Researcher: The surface this nanobody covers is a helical stretch and neighbouring loop residues of a barstar (barnase inhibitor) domain-containing protein from an unclassified Butyrivibrio. Numbering runs sequentially along each chain, without an antibody scheme.

The target sequence is: MTVISTIQRTTTRALNYCMSHEDQTMGQVFYIDLTGISSKEELQALLTKELPLPDYYGSNLDALYDVLTEQGEGWNLIFYNVTKITVDMENYLTKLQKMCKNAANECDNLQIRFFP

The starting nanobody is: EVQLLESGGGLVQPGGSLRLSCAASGRTDDILSMAWFRQAPGKERELVSEIFGRGGTRYADSVKGRFTISRDNSKNTLYLQMNSLKPEDTAVYYCNANADEDGEDVDYWGQGTLVTVSS

Predicted structure:
């Protein structure tokens, strides 16, 4: 069961990507509006609202990295209004961007972009 | 780890100016933000100003319009230009760097430089 499930999951994932899904939503696009975000808690609540995060999601950047690298193949995350965060979030945003770059480097079919 | 070395403190008359410098060395690529804090005798250490890696700045209300924080990334040096100094600005000024070390926010501190504003 476990070996078959692993092979099926890997094969299904690669096959879906390589065969290109028929519609334009082959990669799912998620829009994340950062306007007015002023705390880690607000950002994590926004992520939980906008992304299909698992029930066990730990609401921190390490947990987000795990979800992105384990379940995020085909996802396109668009963070926008980056300049509209409060100053208290500058360091957390820098850490978020660094983590997202690392996650996208680990997954060929994961796109994450940040816009002003 | 990050090492911070302040300089530029001294004795100045009210209304005078000073420029503080803080040279950062070590693992400076991990620095998220740098700041100046100050501690007057008998008081808690307080934030004076902070500059973030993305270029944003903030200031304590008591220094807005008089102090200017800046950073020279090519030299890993933080500056604080202090104008229109008042006796209440008398304090030991500390350089601070907040760094991301393996997912943890770590604060590094300099030894401090004394600023005395007195007639």

How do they meet?

Modeller: All structures and outcomes here are computed, so any statement about binding is a prediction rather than a measurement. In the binder's CDR1, Leu32 rests against target Asn91, Thr94 and Lys95, and Ser33 hydrogen-bonds to Asn91. In CDR2, Phe52 covers target Val87, Glu90 and Asn91, while Arg54 and Arg58 form salt bridges with Glu90 and Asp88, respectively. In CDR3, Asp100 touches target Lys95 and Asp105 pairs with its charge.

Researcher: The first trial makes the CDR2 change R54F. What happens?

Modeller: Computed binding stays about level, so the starting design is kept. Arg54 pairs with target Glu90 and touches Leu93. Phenylalanine gives up the salt bridge but spreads across target Val82, Glu90, Leu93, Thr94 and Gln97, and the backbones of binder residues 54 and 56 hydrogen-bond to Glu90. These gains seem to offset the lost charge pair.

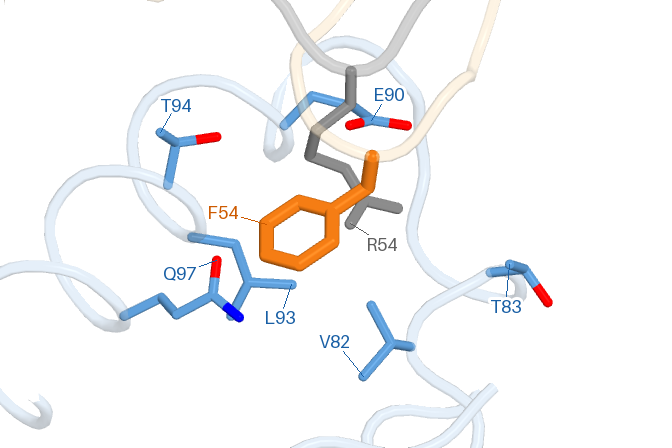
R54F beside target Val82, Glu90, Leu93, Thr94 and Gln97, with the old side chain gray, the new one orange and target residues blue. These views use one predicted model apiece and draw its polar contacts as dashes; the text counts only contacts that most of the models share.

Researcher: What about R54Y?

Modeller: It is predicted to be very damaging and is dropped. The variant has no reliable placement on the target, so nothing can be said about what replaces the Glu90 salt bridge. Tyrosine adds only a hydroxyl to phenylalanine, and that polar group may suit the greasy patch around target Val82 and Leu93 poorly.

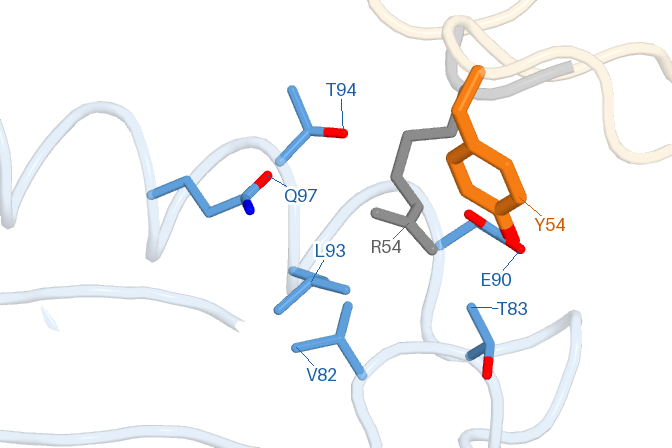
R54Y laid onto the earlier design's pose, near target Val82, Glu90 and Leu93.

Researcher: And G53P together with R54F?

Modeller: Computed binding goes up sharply, making this the best design so far. Gly53 has no lasting contact, whereas proline nestles against target Glu90 and Asn91. Phe54 lies across Val82, Ile85, Glu90, Leu93 and Gln97. The binder backbone gains hydrogen bonds to Glu90 from residues 54 and 56, and to Asn91 from Ser33. Binder Asp100 also pairs with target Lys98, though Phe52 leaves Asn91.

Since R54F alone is neutral, proline makes the difference, at least alongside Phe54. Its ring restricts the backbone and may hold the loop in a shape that fits the helix.

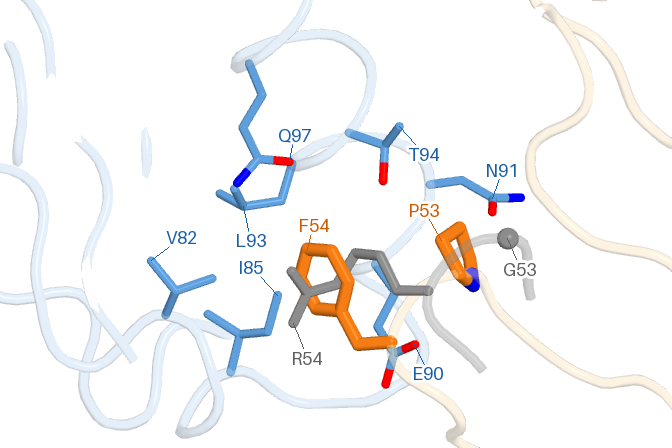
G53P and R54F with target Val82, Ile85, Glu90, Asn91 and Leu93.

Researcher: From that design, what does P53R do?

Modeller: It is predicted to destabilize the complex, so proline stays. Arginine reaches target Thr94 instead of Glu90 and Asn91. Despite new contacts nearby, binder Ser33 loses its hydrogen bonds to Asn91, and Phe54 slips off target Ile85. A long, flexible side chain apparently supports its neighbours less well than the compact ring.

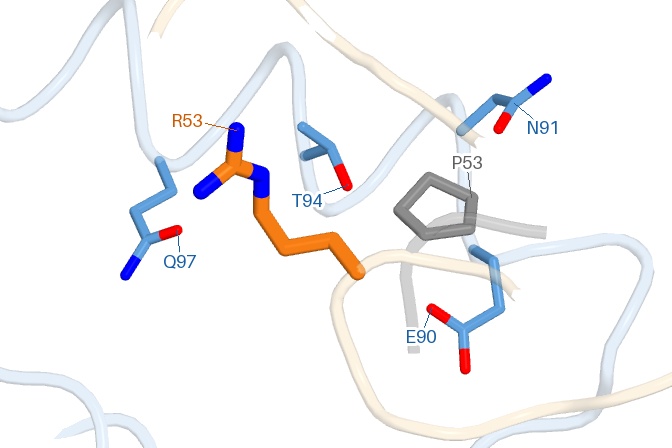
P53R near target Glu90, Asn91, Thr94 and Gln97.

Researcher: Suppose G56Y in CDR2 comes with D100Q in CDR3.

Modeller: The pair underperforms badly in silico and is discarded. Gly56 offers its backbone to target Glu90, and Asp100 pairs with target Lys98, but the variant's position is too uncertain to trace either contact. Tyrosine could crowd the loop, and glutamine removes a charge, though their effects cannot be separated.

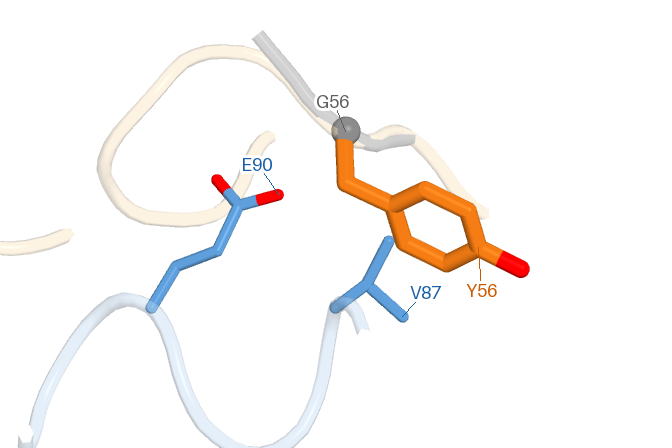
G56Y placed on the earlier design's pose, beside target Val87 and Glu90.

Researcher: How does P53K with D100S fare?

Modeller: Computed binding goes down, and neither change is kept. Lys53 touches target Thr94 and makes a backbone hydrogen bond to Glu90, but binder Ser33 again loses its bonds to Asn91. Ser100 only grazes target Lys95 and Lys98, without aspartate's salt bridge. Either loss could contribute.

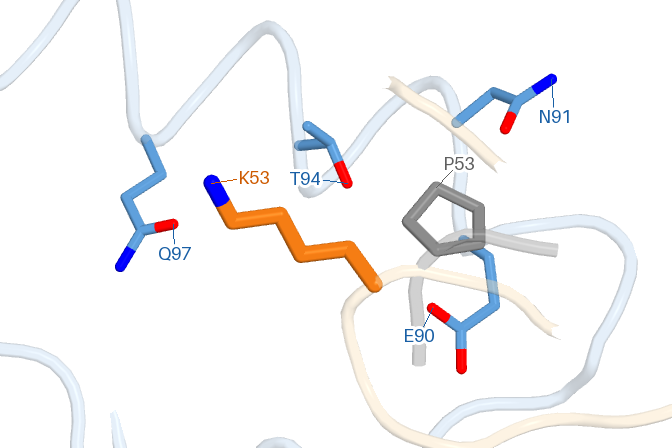
P53K with target Glu90, Asn91, Thr94 and Gln97.

Researcher: What does F54Y give in the presence of Pro53?

Modeller: It underperforms the best design so far in silico, so Phe54 remains. Tyrosine keeps the contacts with target Val82, Ile85, Glu90 and Leu93, and even hydrogen-bonds to Gln97. The contacts do not explain the decline. Perhaps that bond fails to repay the cost of stripping water from the hydroxyl, which would also fit R54Y.

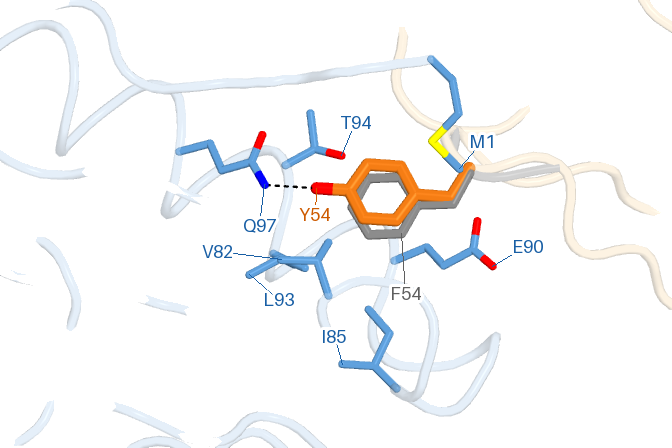
F54Y among target Val82, Ile85, Glu90, Leu93 and Gln97.

Researcher: And L32T in CDR1 with F54Q?

Modeller: Together they are predicted to destabilize the complex severely, and both are set aside. No dependable binding arrangement emerges. Leu32 normally lies on target Asn91, Thr94 and Lys95, and Phe54 on the patch around Leu93. Smaller polar replacements probably cover these surfaces poorly, but neither can be singled out.

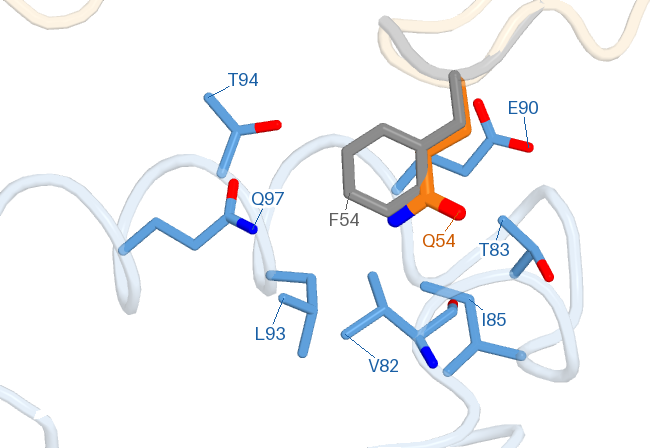
F54Q overlaid on the earlier design's pose, near target Val82, Ile85, Glu90 and Leu93.

Researcher: What about L32H by itself?

Modeller: Computed binding goes down steeply, so leucine is retained. Histidine still touches target Asn91 and Lys95, and turns the Thr94 contact into a hydrogen bond. However, binder Ser33 loses its backbone bond to Asn91, and Phe54 loses target Ile85. The flat, polar ring seems to seat the binder less well than leucine, with effects reaching into CDR2.

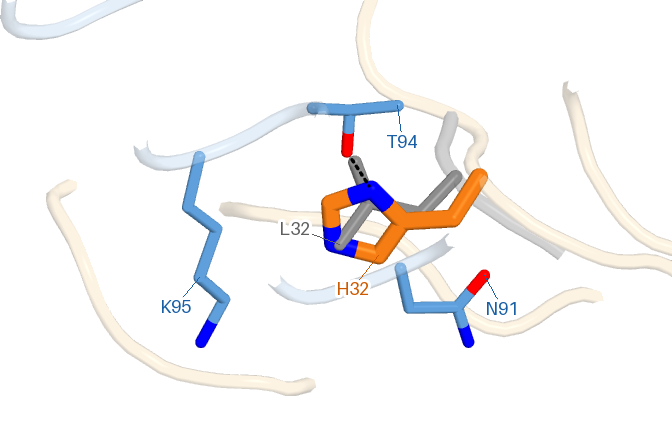
L32H against target Asn91, Thr94 and Lys95.

Researcher: How does D100W turn out in CDR3?

Modeller: It is predicted to be advantageous and joins Pro53 and Phe54 in the best design so far. Aspartate touches target Lys95 and forms a salt bridge with Lys98. Tryptophan lies against both lysines, and binder Asp29 gains a backbone hydrogen bond to Lys98. Lysine has a long hydrocarbon stem beneath its charge, and covering those stems with a broad ring may be worth more than an exposed salt bridge.

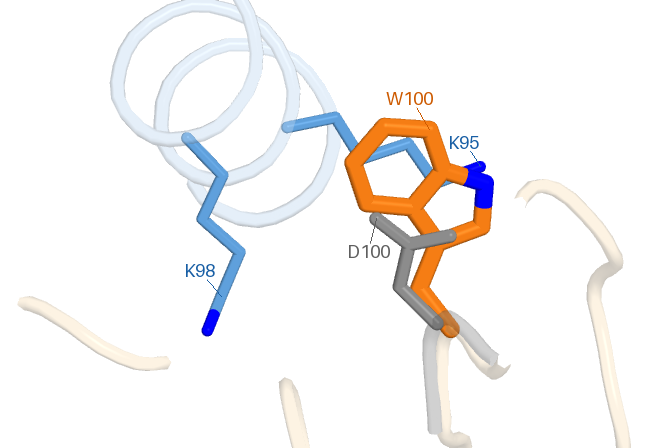
D100W beside target Lys95 and Lys98.

Researcher: With Trp100 in place, what do D29E and I31T do in CDR1?

Modeller: They are predicted to be tolerated, with no clear gain, so neither is adopted. Glu29 keeps the backbone bond to target Lys98. Thr31 brushes that lysine, whereas Ile31 has no persistent target contact. Binder Asp30 gains a salt bridge to Lys98, but it brings no evident net benefit.

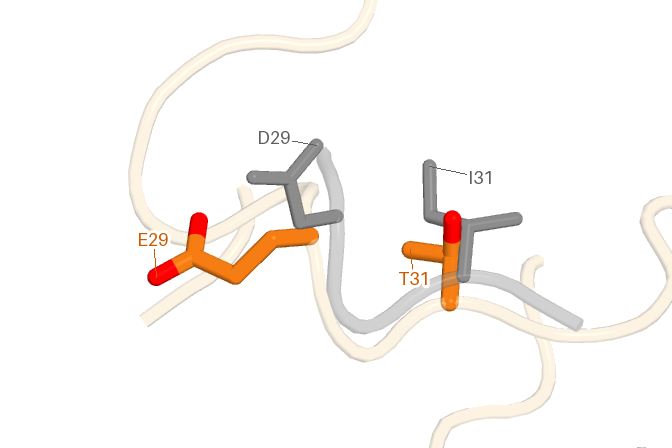
D29E and I31T, with no target residue close enough to be drawn.

Researcher: What happens when P53R is paired with F54L?

Modeller: The combination is predicted to be highly damaging and is not kept. Arg53 gives up proline's contacts and brings its positive charge near target Lys98. Leu54 holds on to Glu90 but no longer reaches Val82, Ile85 or Leu93. Backbone bonds from binder Ser33 to Asn91 and Gly55 to Glu90 disappear, although Asp30 pairs with Lys98. Repulsion and poorer hydrophobic coverage may both contribute.

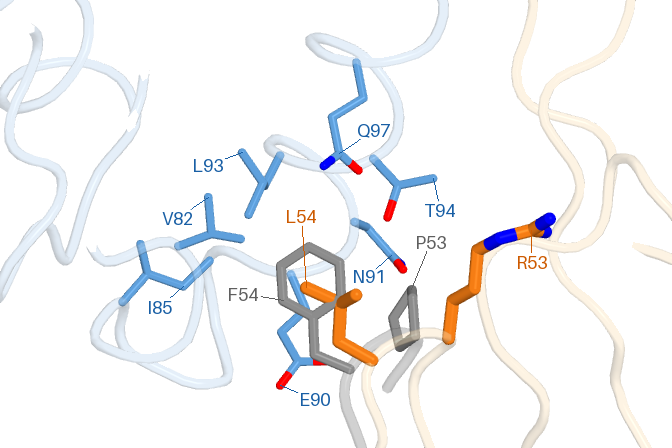
P53R and F54L near target Val82, Ile85, Glu90, Asn91 and Leu93.

Researcher: And L32I with the CDR2 change T57L?

Modeller: This variant falls far short in silico, leaving the best design so far unchanged. Ile32 keeps target Asn91 and Thr94 but trades Lys95 for Lys98. Leu57 lacks even threonine's faint contact with target Val87. Binder Ser33 and Gly55 lose their backbone bonds to the target. Isoleucine branches closer to the backbone than leucine and may fit differently, but T57L could also be responsible.

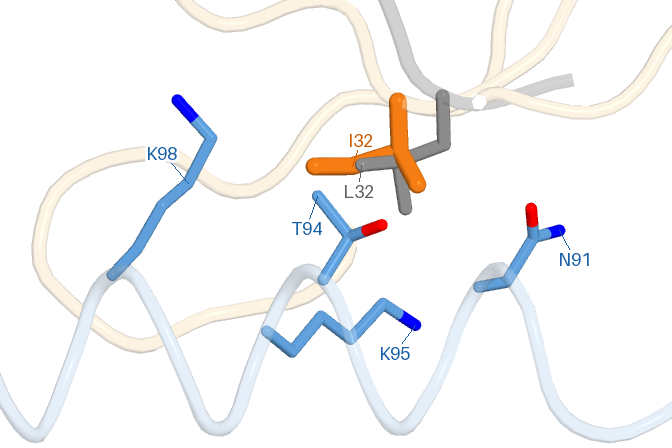
L32I with target Asn91, Thr94, Lys95 and Lys98.

Researcher: What does D29E do alone?

Modeller: Computed binding is essentially unchanged, and Asp29 stays. Both residues hydrogen-bond to target Lys98 through the backbone, which plausibly explains why a longer side chain matters so little.

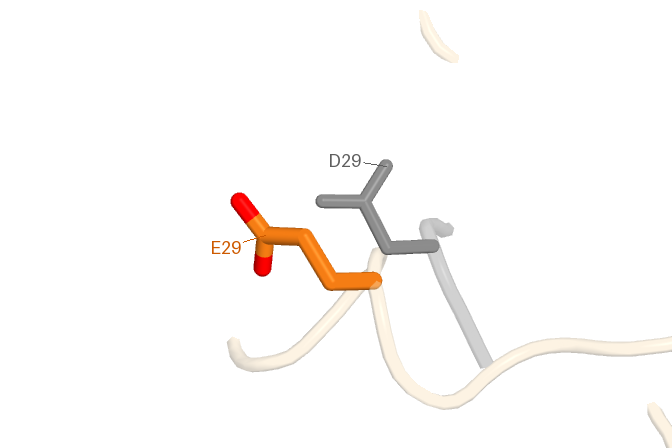
D29E, with no target residue near enough to appear.

Researcher: How about P53G with F54G?

Modeller: Computed binding drops a long way, and the variant is rejected. It settles into no trustworthy position. Glycines remove both the proline against target Glu90 and Asn91 and the ring covering Val82, Ile85 and Leu93. They probably also make the loop floppier and more costly to fix in place.

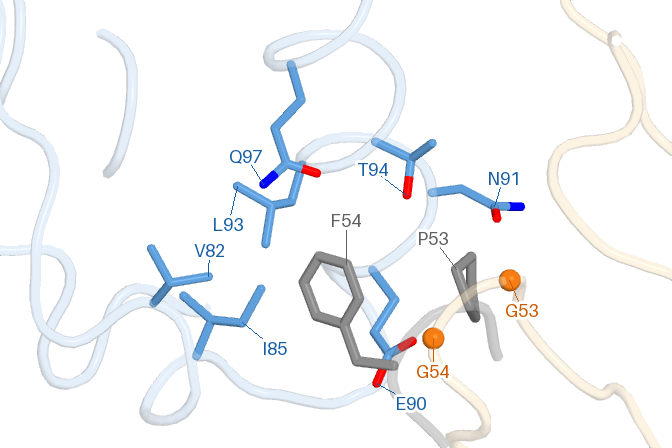
P53G and F54G beside target Val82, Ile85, Glu90, Asn91 and Leu93.

Researcher: Take L32H with N98K, a change in the binder's CDR3.

Modeller: These are predicted to destabilize the complex greatly, and neither is carried forward. The arrangement is too uncertain to assign new contacts. Binder Asn98 only skims target Asn91, while Leu32 sits against the helix. L32H already causes a large predicted loss alone, so the lysine's own effect is unclear.

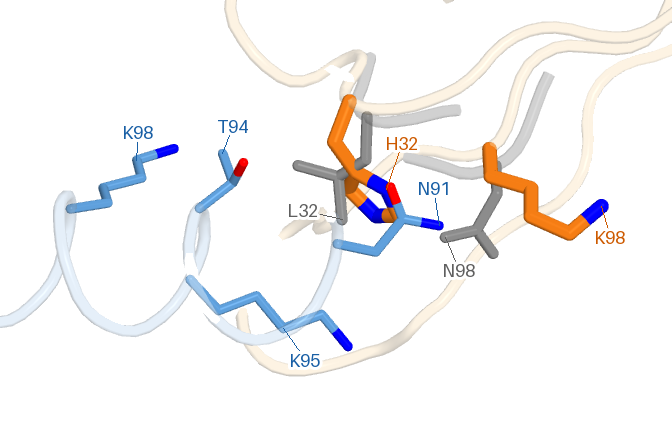
L32H and N98K near target Asn91, Thr94, Lys95 and Lys98.

Researcher: What is the effect of D105E in CDR3?

Modeller: It underperforms in silico, so aspartate is kept. Glutamate preserves the salt bridge with target Lys95 and adds some packing there, but binder Ser33 loses its backbone bond to Asn91. The extra length may nudge the binder out of alignment, even with the same charge.

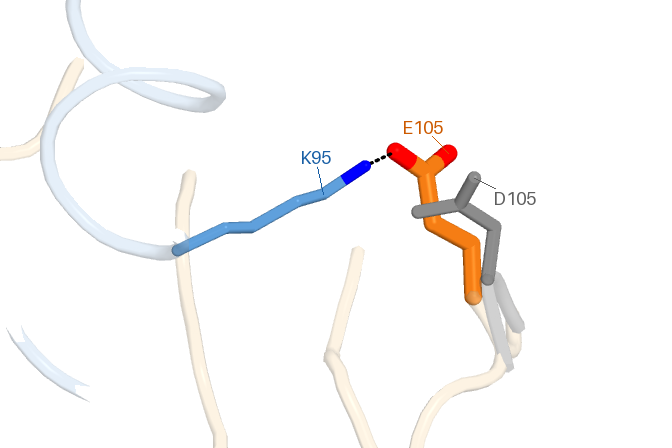
D105E beside target Lys95.

Researcher: And P53M with N98H?

Modeller: The pair is predicted to be damaging and is left behind. Binder His98, like asparagine, hardly meets target Asn91. Met53 exchanges Glu90 and Asn91 for Thr94. Binder Leu32 and Phe54 pick up other contacts, but Ser33 loses its bonds to Asn91 and Phe54 leaves Ile85. This resembles P53R, which points toward the loss of proline without isolating it.

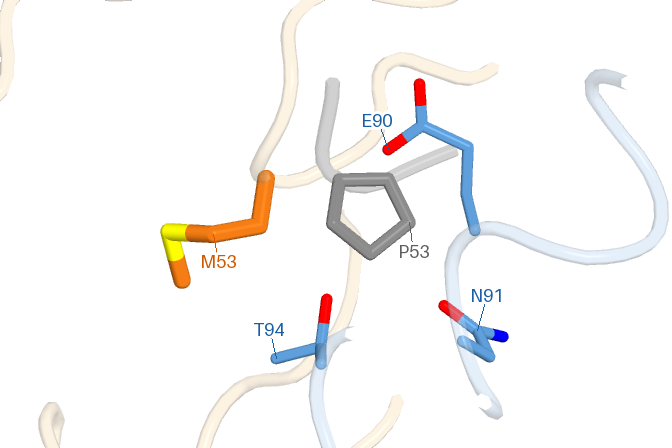
P53M near target Glu90, Asn91 and Thr94.

Researcher: What does D105Y do?

Modeller: Computed binding goes down sharply, and Asp105 stays. Tyrosine cannot form the salt bridge with target Lys95, and the variant has no credible docked position. Taken with D105E, this suggests that position 105 needs both a negative charge and a short reach.

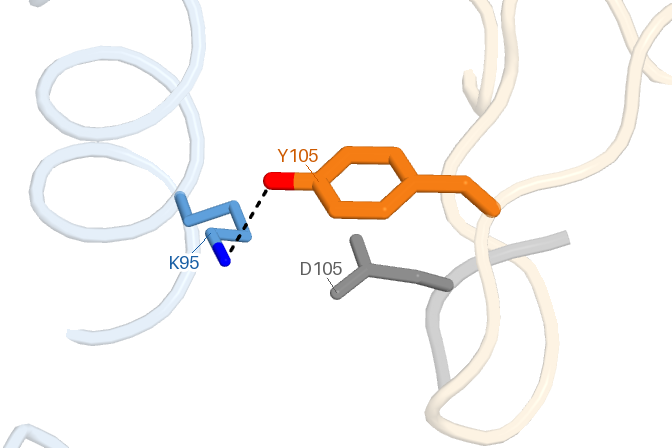
D105Y superimposed on the earlier design's pose, beside target Lys95.

Researcher: Which design is best overall?

Modeller: The one carrying G53P, R54F and D100W. It far outperforms the starting nanobody in silico, and its interface is predicted with confidence.

Its sequence is: EVQLLESGGGLVQPGGSLRLSCAASGRTDDILSMAWFRQAPGKERELVSEIFPFGGTRYADSVKGRFTISRDNSKNTLYLQMNSLKPEDTAVYYCNANAWEDGEDVDYWGQGTLVTVSS

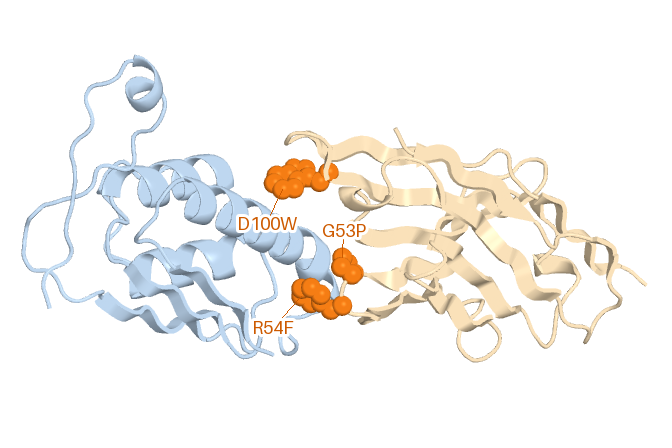
The whole final complex, with the target pale blue, the binder pale orange and side chains that differ from the start shown as orange spheres.

Researcher: So what does this target want from a binder?

Modeller: The predictions favor a firm CDR2 loop, with Pro53 against target Glu90 and Asn91 and Phe54 covering Val82, Ile85 and Leu93. The backbone of binder residues 54 to 56 hydrogen-bonds to Glu90. Beside them, Phe52 on target Val87 and Arg58 paired with Asp88 complete that edge, though neither is varied here.

In CDR1, they favor leucine at 32 and intact hydrogen bonds from Ser33 to target Asn91, since the Ser33 backbone bond is lost in many weaker-ranked variants. In CDR3, they favor broad, aromatic Trp100 against target Lys95 and Lys98, and short, acidic Asp105 paired with Lys95. Position 29 accepts either acidic residue.

The predictions argue against long, flexible side chains at 53, tyrosine at 54, histidine at 32 and extra bulk at 105. An added hydrogen bond or salt bridge does not by itself raise computed binding here, and preserving the fit of neighbouring residues appears to matter more.